# Side-chain swaps in a minibinder against a fimbrial-type adhesion domain

A lone tryptophan lies near one end of a long binding site on the fimbrial-type adhesion domain-containing protein of *Pantoea latae*, the target of a 66-residue minibinder.

Target sequence: MKMKMTKTGARLSAICLAVASLMSVSHATFAADDSATINVTATVKDNTCTPGWDTNGTTVDLGNLNGAHLTAKGAEVGKKSFTLALKECGKGAKTVKVTAAGTADSSDADGFAVDSGDGAATGVDVYLYATGSDGKEVALKPDGSNSVEESIAQGDSTLNFAASVKQSSDTAITTGSINSNVTLNMDYE

Starting binder: QKKTYRIAINAEILFFPYLLAQAQGGGASEEAMREMRRAMREAAQRRKQRRQEQQQQMQQMQRRQQ

Modelled complex:
């Protein structure tokens, strides 16, 4: 029985060389794909800013206001402009969308409620305004249903706001202190 | 990316009938003018005290977070 001509040991050496070549092809393909994919997907967004004010809180003081002109719902007093500085804006900084959040007045959903208690004024609320890049001033609502877009640039930028006091209903106001807390939401794009 | 910040808005509401009358050339007495200036100073002092108290509360919160 000499029909098992499987003694091709020299030919097996040729097959081993072919297998080694296939392993080399697999190794090259593996290394190239992993490196390229990782580099393309690791992008850091640099479009945010650092506040130029105390992040624990800032205070806007409207001062002493004369209530004599608060004689009907929507009467306004003490409108005062202020700015918030944005510092260290990244290279990708282009716009910020500003919304407000807070407790609405019970008689005027567009105004921010003022703190109650002994010595507090009654029948009034606070309005917060922002001026967008289009130059239009908008009263920001306590429920966040509207927004203002402002242009920002790398480095420092300034956001333009105003606040005022309005009579919240046709009920007569009382004199006293006004304190209101507003949350600003800034969405960088 | 979204970030949030807090703003406190403070004011005092008063009635200034004598100051308005004086500015328009009305005959407010010197005593009435002194009383109105005192009331305005006291309201300003109350606002200053509230700001100082708010700042102290913020500093205390910072120390607790350390």
């Amino acid at each position: 029985m000499k029909m098992k001509m499987t003694k091709t040991g020299a030919r097996l050496s040729a097959i081993c060389l072919a297998v080694a070549s296939l392993m080399s092809v697999s190794h090259a393909t593996f290394a190239a794909d992993d490196s390229a994919t990782i580099n393309v997907t690791a992008t850091v967004k640099d479009n945010t800013c650092t506040p130029g004010w105390d992040t624990n809180g800032t205070t806007v003081d409207l001062g002493n206001l004369n209530g004599a002109h608060l004689t009907a719902k929507g009467a306004e007093v003490g409108k005062k402009s202020f700015t918030l500085a944005l510092k260290e804006c990244g290279k990708g900084a282009k716009t910020v969308k500003v919304t407000a959040a807070g407790t609405a007045d019970s008689s005027d959903a567009d105004g921010f409620a003022v703190d109650s208690g002994d010595g507090a004024a009654t029948g009034v609320d606070v309005y917060l305004y922002a001026t967008g890049s289009d130059g239009k001033e908008v009263a920001l609502k306590p429920d966040g249903s509207n927004s203002v877009e402002e242009s920002i640039a790398q480095g420092d930028s300034t956001l333009n706001f105003a606040a005022s006091v309005k009579q919240s209903s046709d009920t007569a106001i009382t004199t006293g202190s006004i304190n209101s807390n507003v949350t600003l939401n800034m969405d960088y794009e | 990316q979204k970030k949030t910040y807090r703003i406190a808005i403070n004011a005092e509401i008063l009635f200034f009938p004598y100051l308005l009358a004086q500015a328009q050339g009305g005959g407010a007495s010197e005593e009435a003018m002194r009383e109105m200036r005192r009331a305005m100073r006291e309201a300003a002092q109350r606002r200053k005290q509230r700001r100082q108290e708010q700042q102290q509360q913020m500093q205390q919160m910072q120390r607790r977070q350390q």

All structures here are computed, and every effect on binding is a judgment drawn from the predicted interface, not a measurement.

Binder residues 1 to 14 form a strand whose backbone hydrogen-bonds to two target segments, T58 to G67 and G176 to Y188. Binder Y5 meets the tryptophan, target W53, while the binder's second helix runs past target D61, N64 and N179. Each step modifies the reference, meaning the best design so far, and is compared with it.

## Step 1: I9K and L14T

In the binder strand, I9 rests against target L62, V126 and A163, while L14 touches target N64. With lysine and threonine in their places, the design is predicted to bind more weakly and is set aside. It cannot be placed reliably on the target. Burying a charge among nonpolar residues is a likely cost, although L14T may contribute.

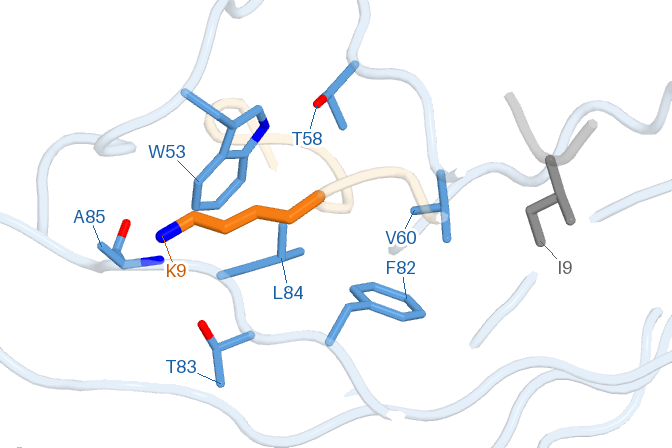
I9K, with the variant laid onto the earlier design's pose near target W53, V60, F82 and L84, shows the old side chain in gray, the new in orange and the target in blue. Throughout, dashed lines are the polar contacts of just the one model drawn; only those that persist from model to model count as bonds in the text.

## Step 2: N10Y and R47K

Binder N10 pairs through its backbone with target V60 and L62. On the helix, R47 forms a salt bridge with target D61 and a hydrogen bond with target N64. Swapping them for tyrosine and lysine leaves predicted binding about the same, so the reference stands. Y10 adds contact with target T59, D61 and N179, while K47 keeps only the salt bridge. Gains and losses may cancel.

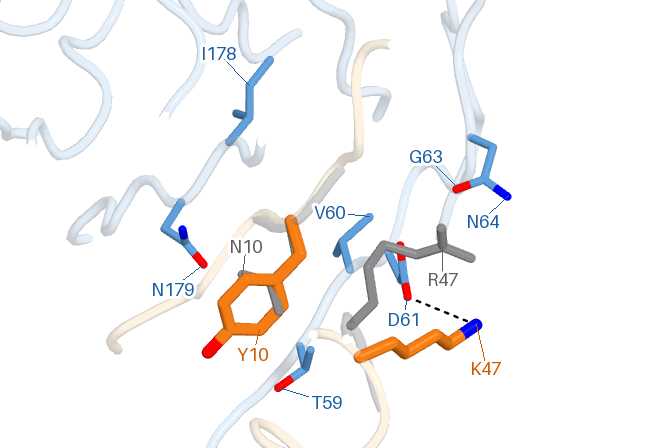
N10Y and R47K are shown with target T59, D61, N64 and N179.

## Step 3: A8S and M40Q

Strand residue A8 lies against target T59, and helix residue M40 makes a backbone hydrogen bond to target N64. The modelled interface is essentially unchanged when both become polar, and neither swap is kept. Those contacts persist, and S8 adds a hydrogen bond to target N181, which perhaps only replaces one with water.

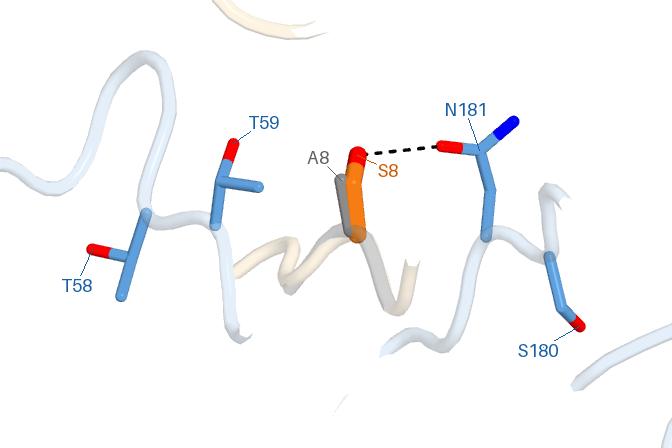
A8S appears beside target T58, T59, S180 and N181.

## Step 4: Y5W and E12N

This step enlarges binder Y5, which sits against target P51, W53 and M186, and removes the charge of binder E12, next to target S177. The modelled interface deteriorates, and the pair is dropped. The variant's position is too uncertain to assign contacts. Tryptophan may be too bulky here, but its effect cannot be separated from that of E12N.

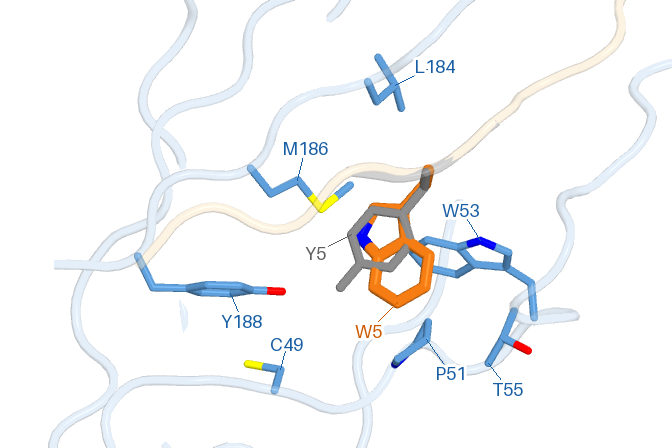
Y5W is drawn among target P51, W53, L184 and M186.

## Step 5: Q1T and Q62H

Near opposite ends of the binder chain, Q1 touches target T48 and Q62 touches target N56. Threonine and histidine make little difference to predicted binding, and the starting design remains the reference. T1 preserves the glutamine's contacts, whereas H62 only grazes target N56, suggesting that neither glutamine is essential.

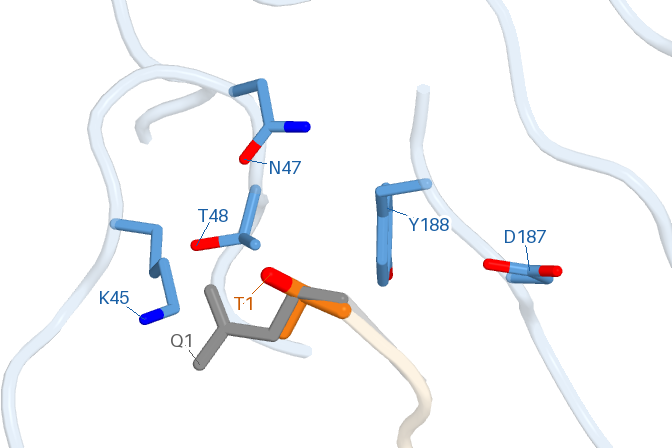
Q1T is shown near target T48, D187 and Y188.

## Step 6: R6Y

Binder R6, which engages target T58 through its backbone alone, becomes tyrosine. The design is predicted to bind more tightly and becomes the reference. Y6 lies against target T183 and extends the backbone pairing to target N56, while binder Q54 gains a hydrogen bond to target N179. Tyrosine suits β-strands, and its ring probably helps by covering the neighboring threonine.

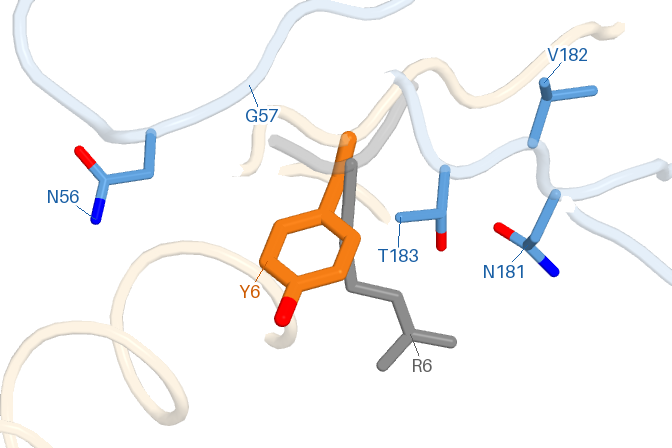
R6Y appears with target N56, G57, N181 and T183.

## Step 7: Y5L and A11Y

Binder Y5, touching target P51, W53, N56 and M186, becomes leucine, and binder A11, tucked against target L65 and I178, becomes tyrosine. Predicted binding weakens, so neither is retained. L5 loses target N56, while Y11 reaches target G78 and A163 to V165. Despite these additions, binder I9 loses target L62 and binder I7 loses target F82. The new ring may crowd the groove, or the ring at position 5 may be missed.

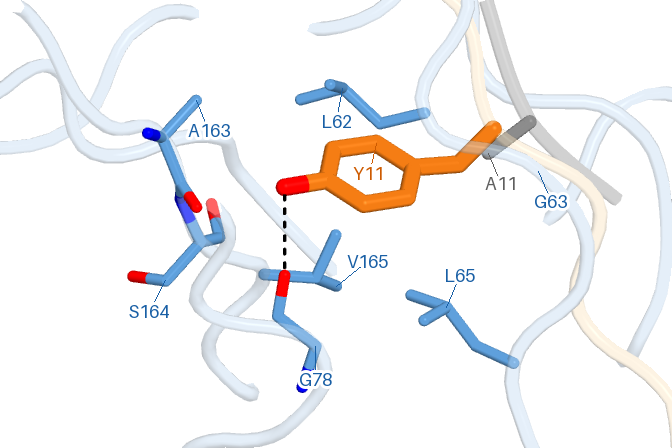
A11Y is drawn among target L62, L65, G78, A163 and V165.

## Step 8: L14A and F15L

Two binder side chains shrink: L14, which ends the strand beside target N64, and loop residue F15, which covers target G67, A68, I173 and T175. The modelled interface deteriorates sharply, and the reference holds. No dependable bound arrangement emerges. Lost nonpolar surface plausibly loosens this end of the strand, though either swap could be responsible.

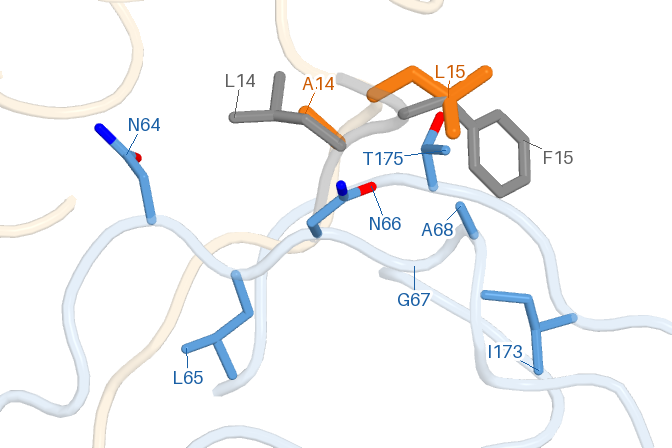
L14A and F15L are shown with target N64, G67, A68, I173 and T175.

## Step 9: I13E

Glutamate replaces binder I13, which nestles against target V124, T175 and I178. This design is predicted to bind far more weakly and is discarded. Its placement is uncertain, but the single swap ties the loss to position 13. A carboxylate would probably shed water in this largely nonpolar pocket without finding a compensating charge.

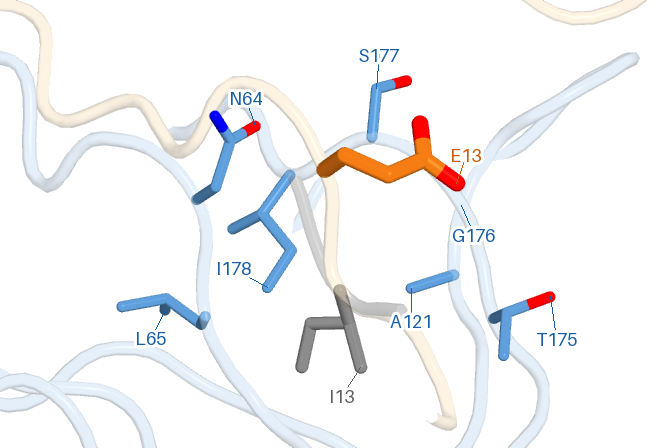
I13E appears among target L65, A121, T175 and I178.

## Step 10: A43G and R50H

On the binder helix, A43 only brushes target N64, while R50 lies along target S177 and N179. Glycine and histidine give weaker predicted binding and are not carried forward. H50 hydrogen-bonds to target N179 but no longer reaches S177, and binder Q54 loses its own bond to that asparagine. The shorter reach or glycine's flexibility could be the cause.

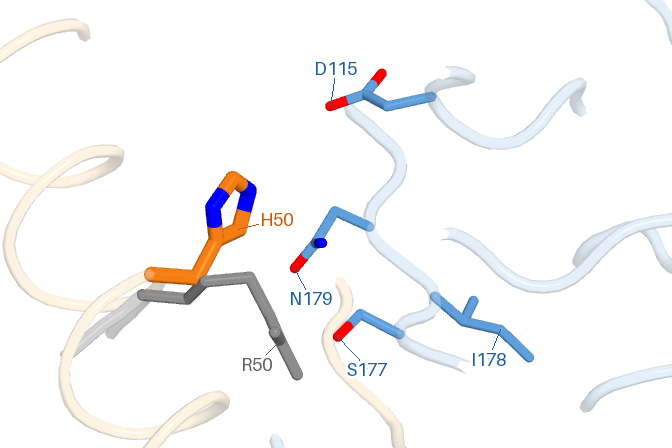
R50H is shown beside target D115, S177, I178 and N179.

## Step 11: K2W and I13D

Binder K2, next to target D187, becomes tryptophan, and aspartate replaces binder I13 in the pocket of target V124, T175 and I178. The result is a large deterioration of the modelled interface, leaving the reference in place. W2 touches target N185 and D187, but D13 loses the pocket contacts and the backbone bond to target G176. Farther along, binder Y6 loses its backbone pairing. Given step 9, the acid is the likelier cause.

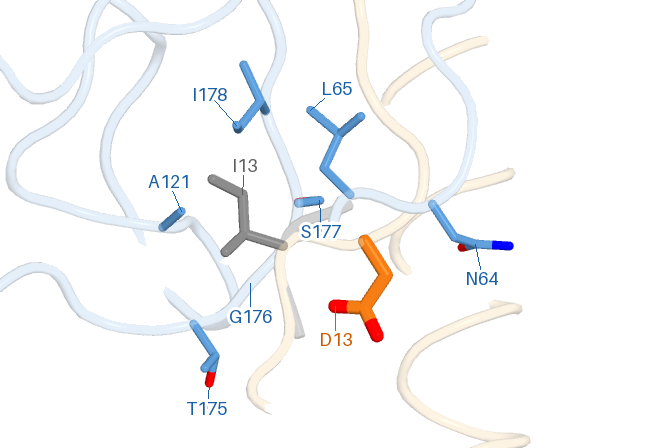
I13D is drawn with target L65, T175, G176 and I178.

## Step 12: I9K and Q62V

Lysine replaces binder I9, here against target L62 and V126, and valine replaces binder Q62, beside target T55. The variant is expected to bind much more weakly and is dropped. As in step 1, it has no reliable position on the target. The two steps share I9K, which points to the buried charge, although neither isolates it.

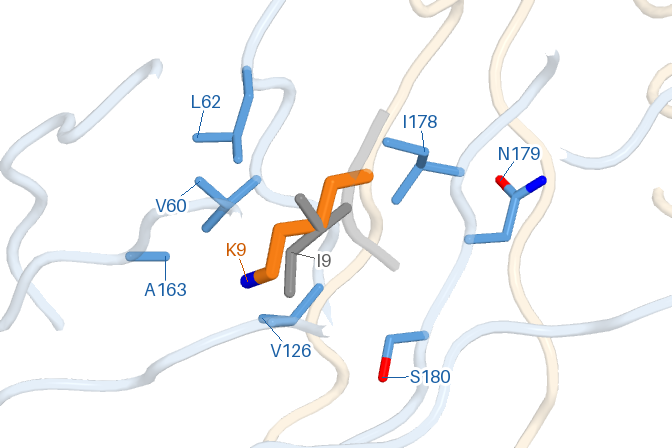
I9K appears among target V60, L62, V126 and A163.

## Step 13: A44G and Q54N

Both swaps shorten binder helix residues: A44 skims target N64, and Q54 hydrogen-bonds to target N179. The modelled interface improves, and both enter the reference. G44 and N54 make the same contacts as their predecessors, so these do not explain the gain. Binder I9 now reaches target V60 and binder I13 reaches target L65, while some contacts with target N56 disappear, so the strand may have settled differently.

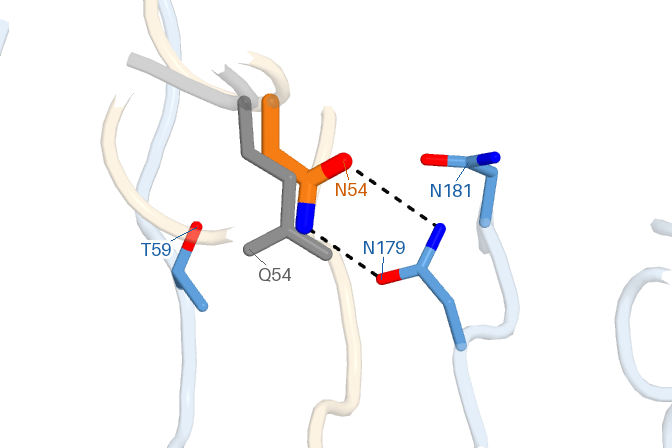
Q54N is shown with target T59, N179 and N181.

## Step 14: I13L and Q57R

Binder I13, now against target L65, A121, T175 and I178, becomes leucine. Helix residue Q57, scarcely in contact with target N181, becomes arginine. Tighter binding is predicted, making this the reference. L13 keeps the pocket contacts and adds target G67 and L70, while R57 hydrogen-bonds to target N181. Leucine's branching may fill the pocket better and arginine's length may help at the rim, but their shares are unresolved.

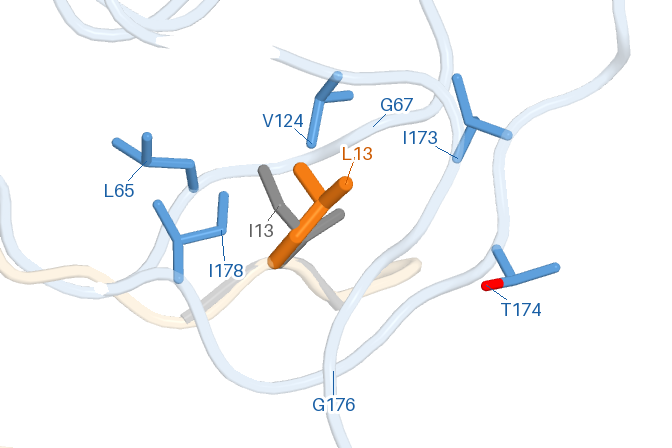
I13L is drawn among target L65, G67, V124 and I178.

## Step 15: A8V and E12D

Binder A8, paired through its backbone with target T58 and V60, grows to valine, and binder E12, beside target S177, shortens to aspartate. The design is predicted to bind more weakly and is not kept. Backbone pairing survives, but V8 adds no contact and D12 no longer reaches target S177. Binder R50 and Q55 also lose contacts with target N179 and G57, respectively. Valine may nudge the helix, or aspartate may be too short.

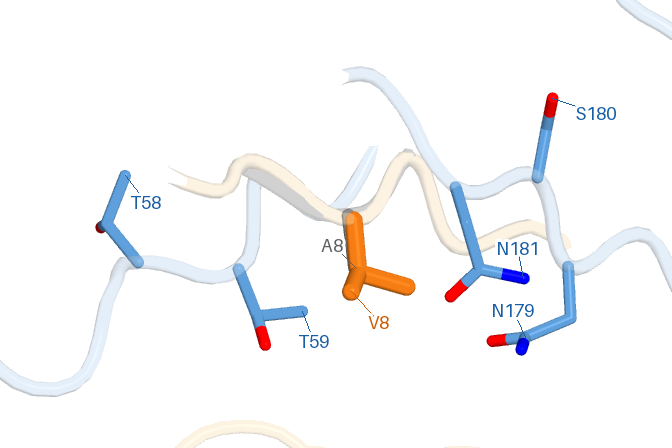
A8V appears beside target T58, T59, N179 and N181.

## The design with R6Y, I13L, A44G, Q54N and Q57R

The best design is the reference from step 14. Its interface is modelled with confidence, and it is predicted to bind far more tightly than the starting binder.

Final binder: QKKTYYIAINAELLFFPYLLAQAQGGGASEEAMREMRRAMREAGQRRKQRRQENQQRMQQMQRRQQ

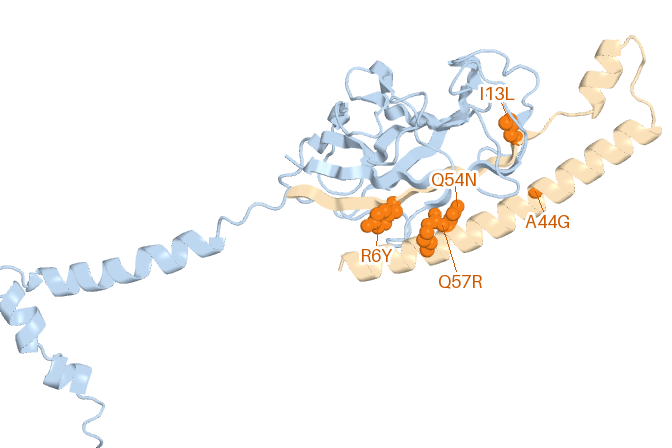
The whole final complex shows the target in pale blue, the binder in pale orange and the side chains that differ from the start as orange spheres.

## What the target wants from a binder

The predictions favor a strand that pairs with both edges of the groove and points nonpolar side chains into it. Binder Y5, I7, I9, A11 and L13 form this row, with F15 covering its end. Position 13 gives the clearest evidence, calling for an aliphatic residue against target L65 and I178, with leucine in the best design. Paired swaps suggest keeping tyrosine at 5, isoleucine at 9, a small residue at 11 and bulk at 14 and 15. The case for I7 rests on its contacts alone.

On the strand's other face, tyrosine at binder position 6, over target T183, is the only gain traced to a single swap. The helix supplies polar partners for the rim: binder R47 and R51 for target D61, binder R50 and N54 for target N179, and binder R57 for target N181.

Above all, the predictions disfavor charge inside the groove, whether an acid at binder position 13 or, probably, lysine at 9. They also caution against adding bulk simply to gain contacts, since the variant with tyrosine at 11 reaches new target residues yet is predicted to bind more weakly.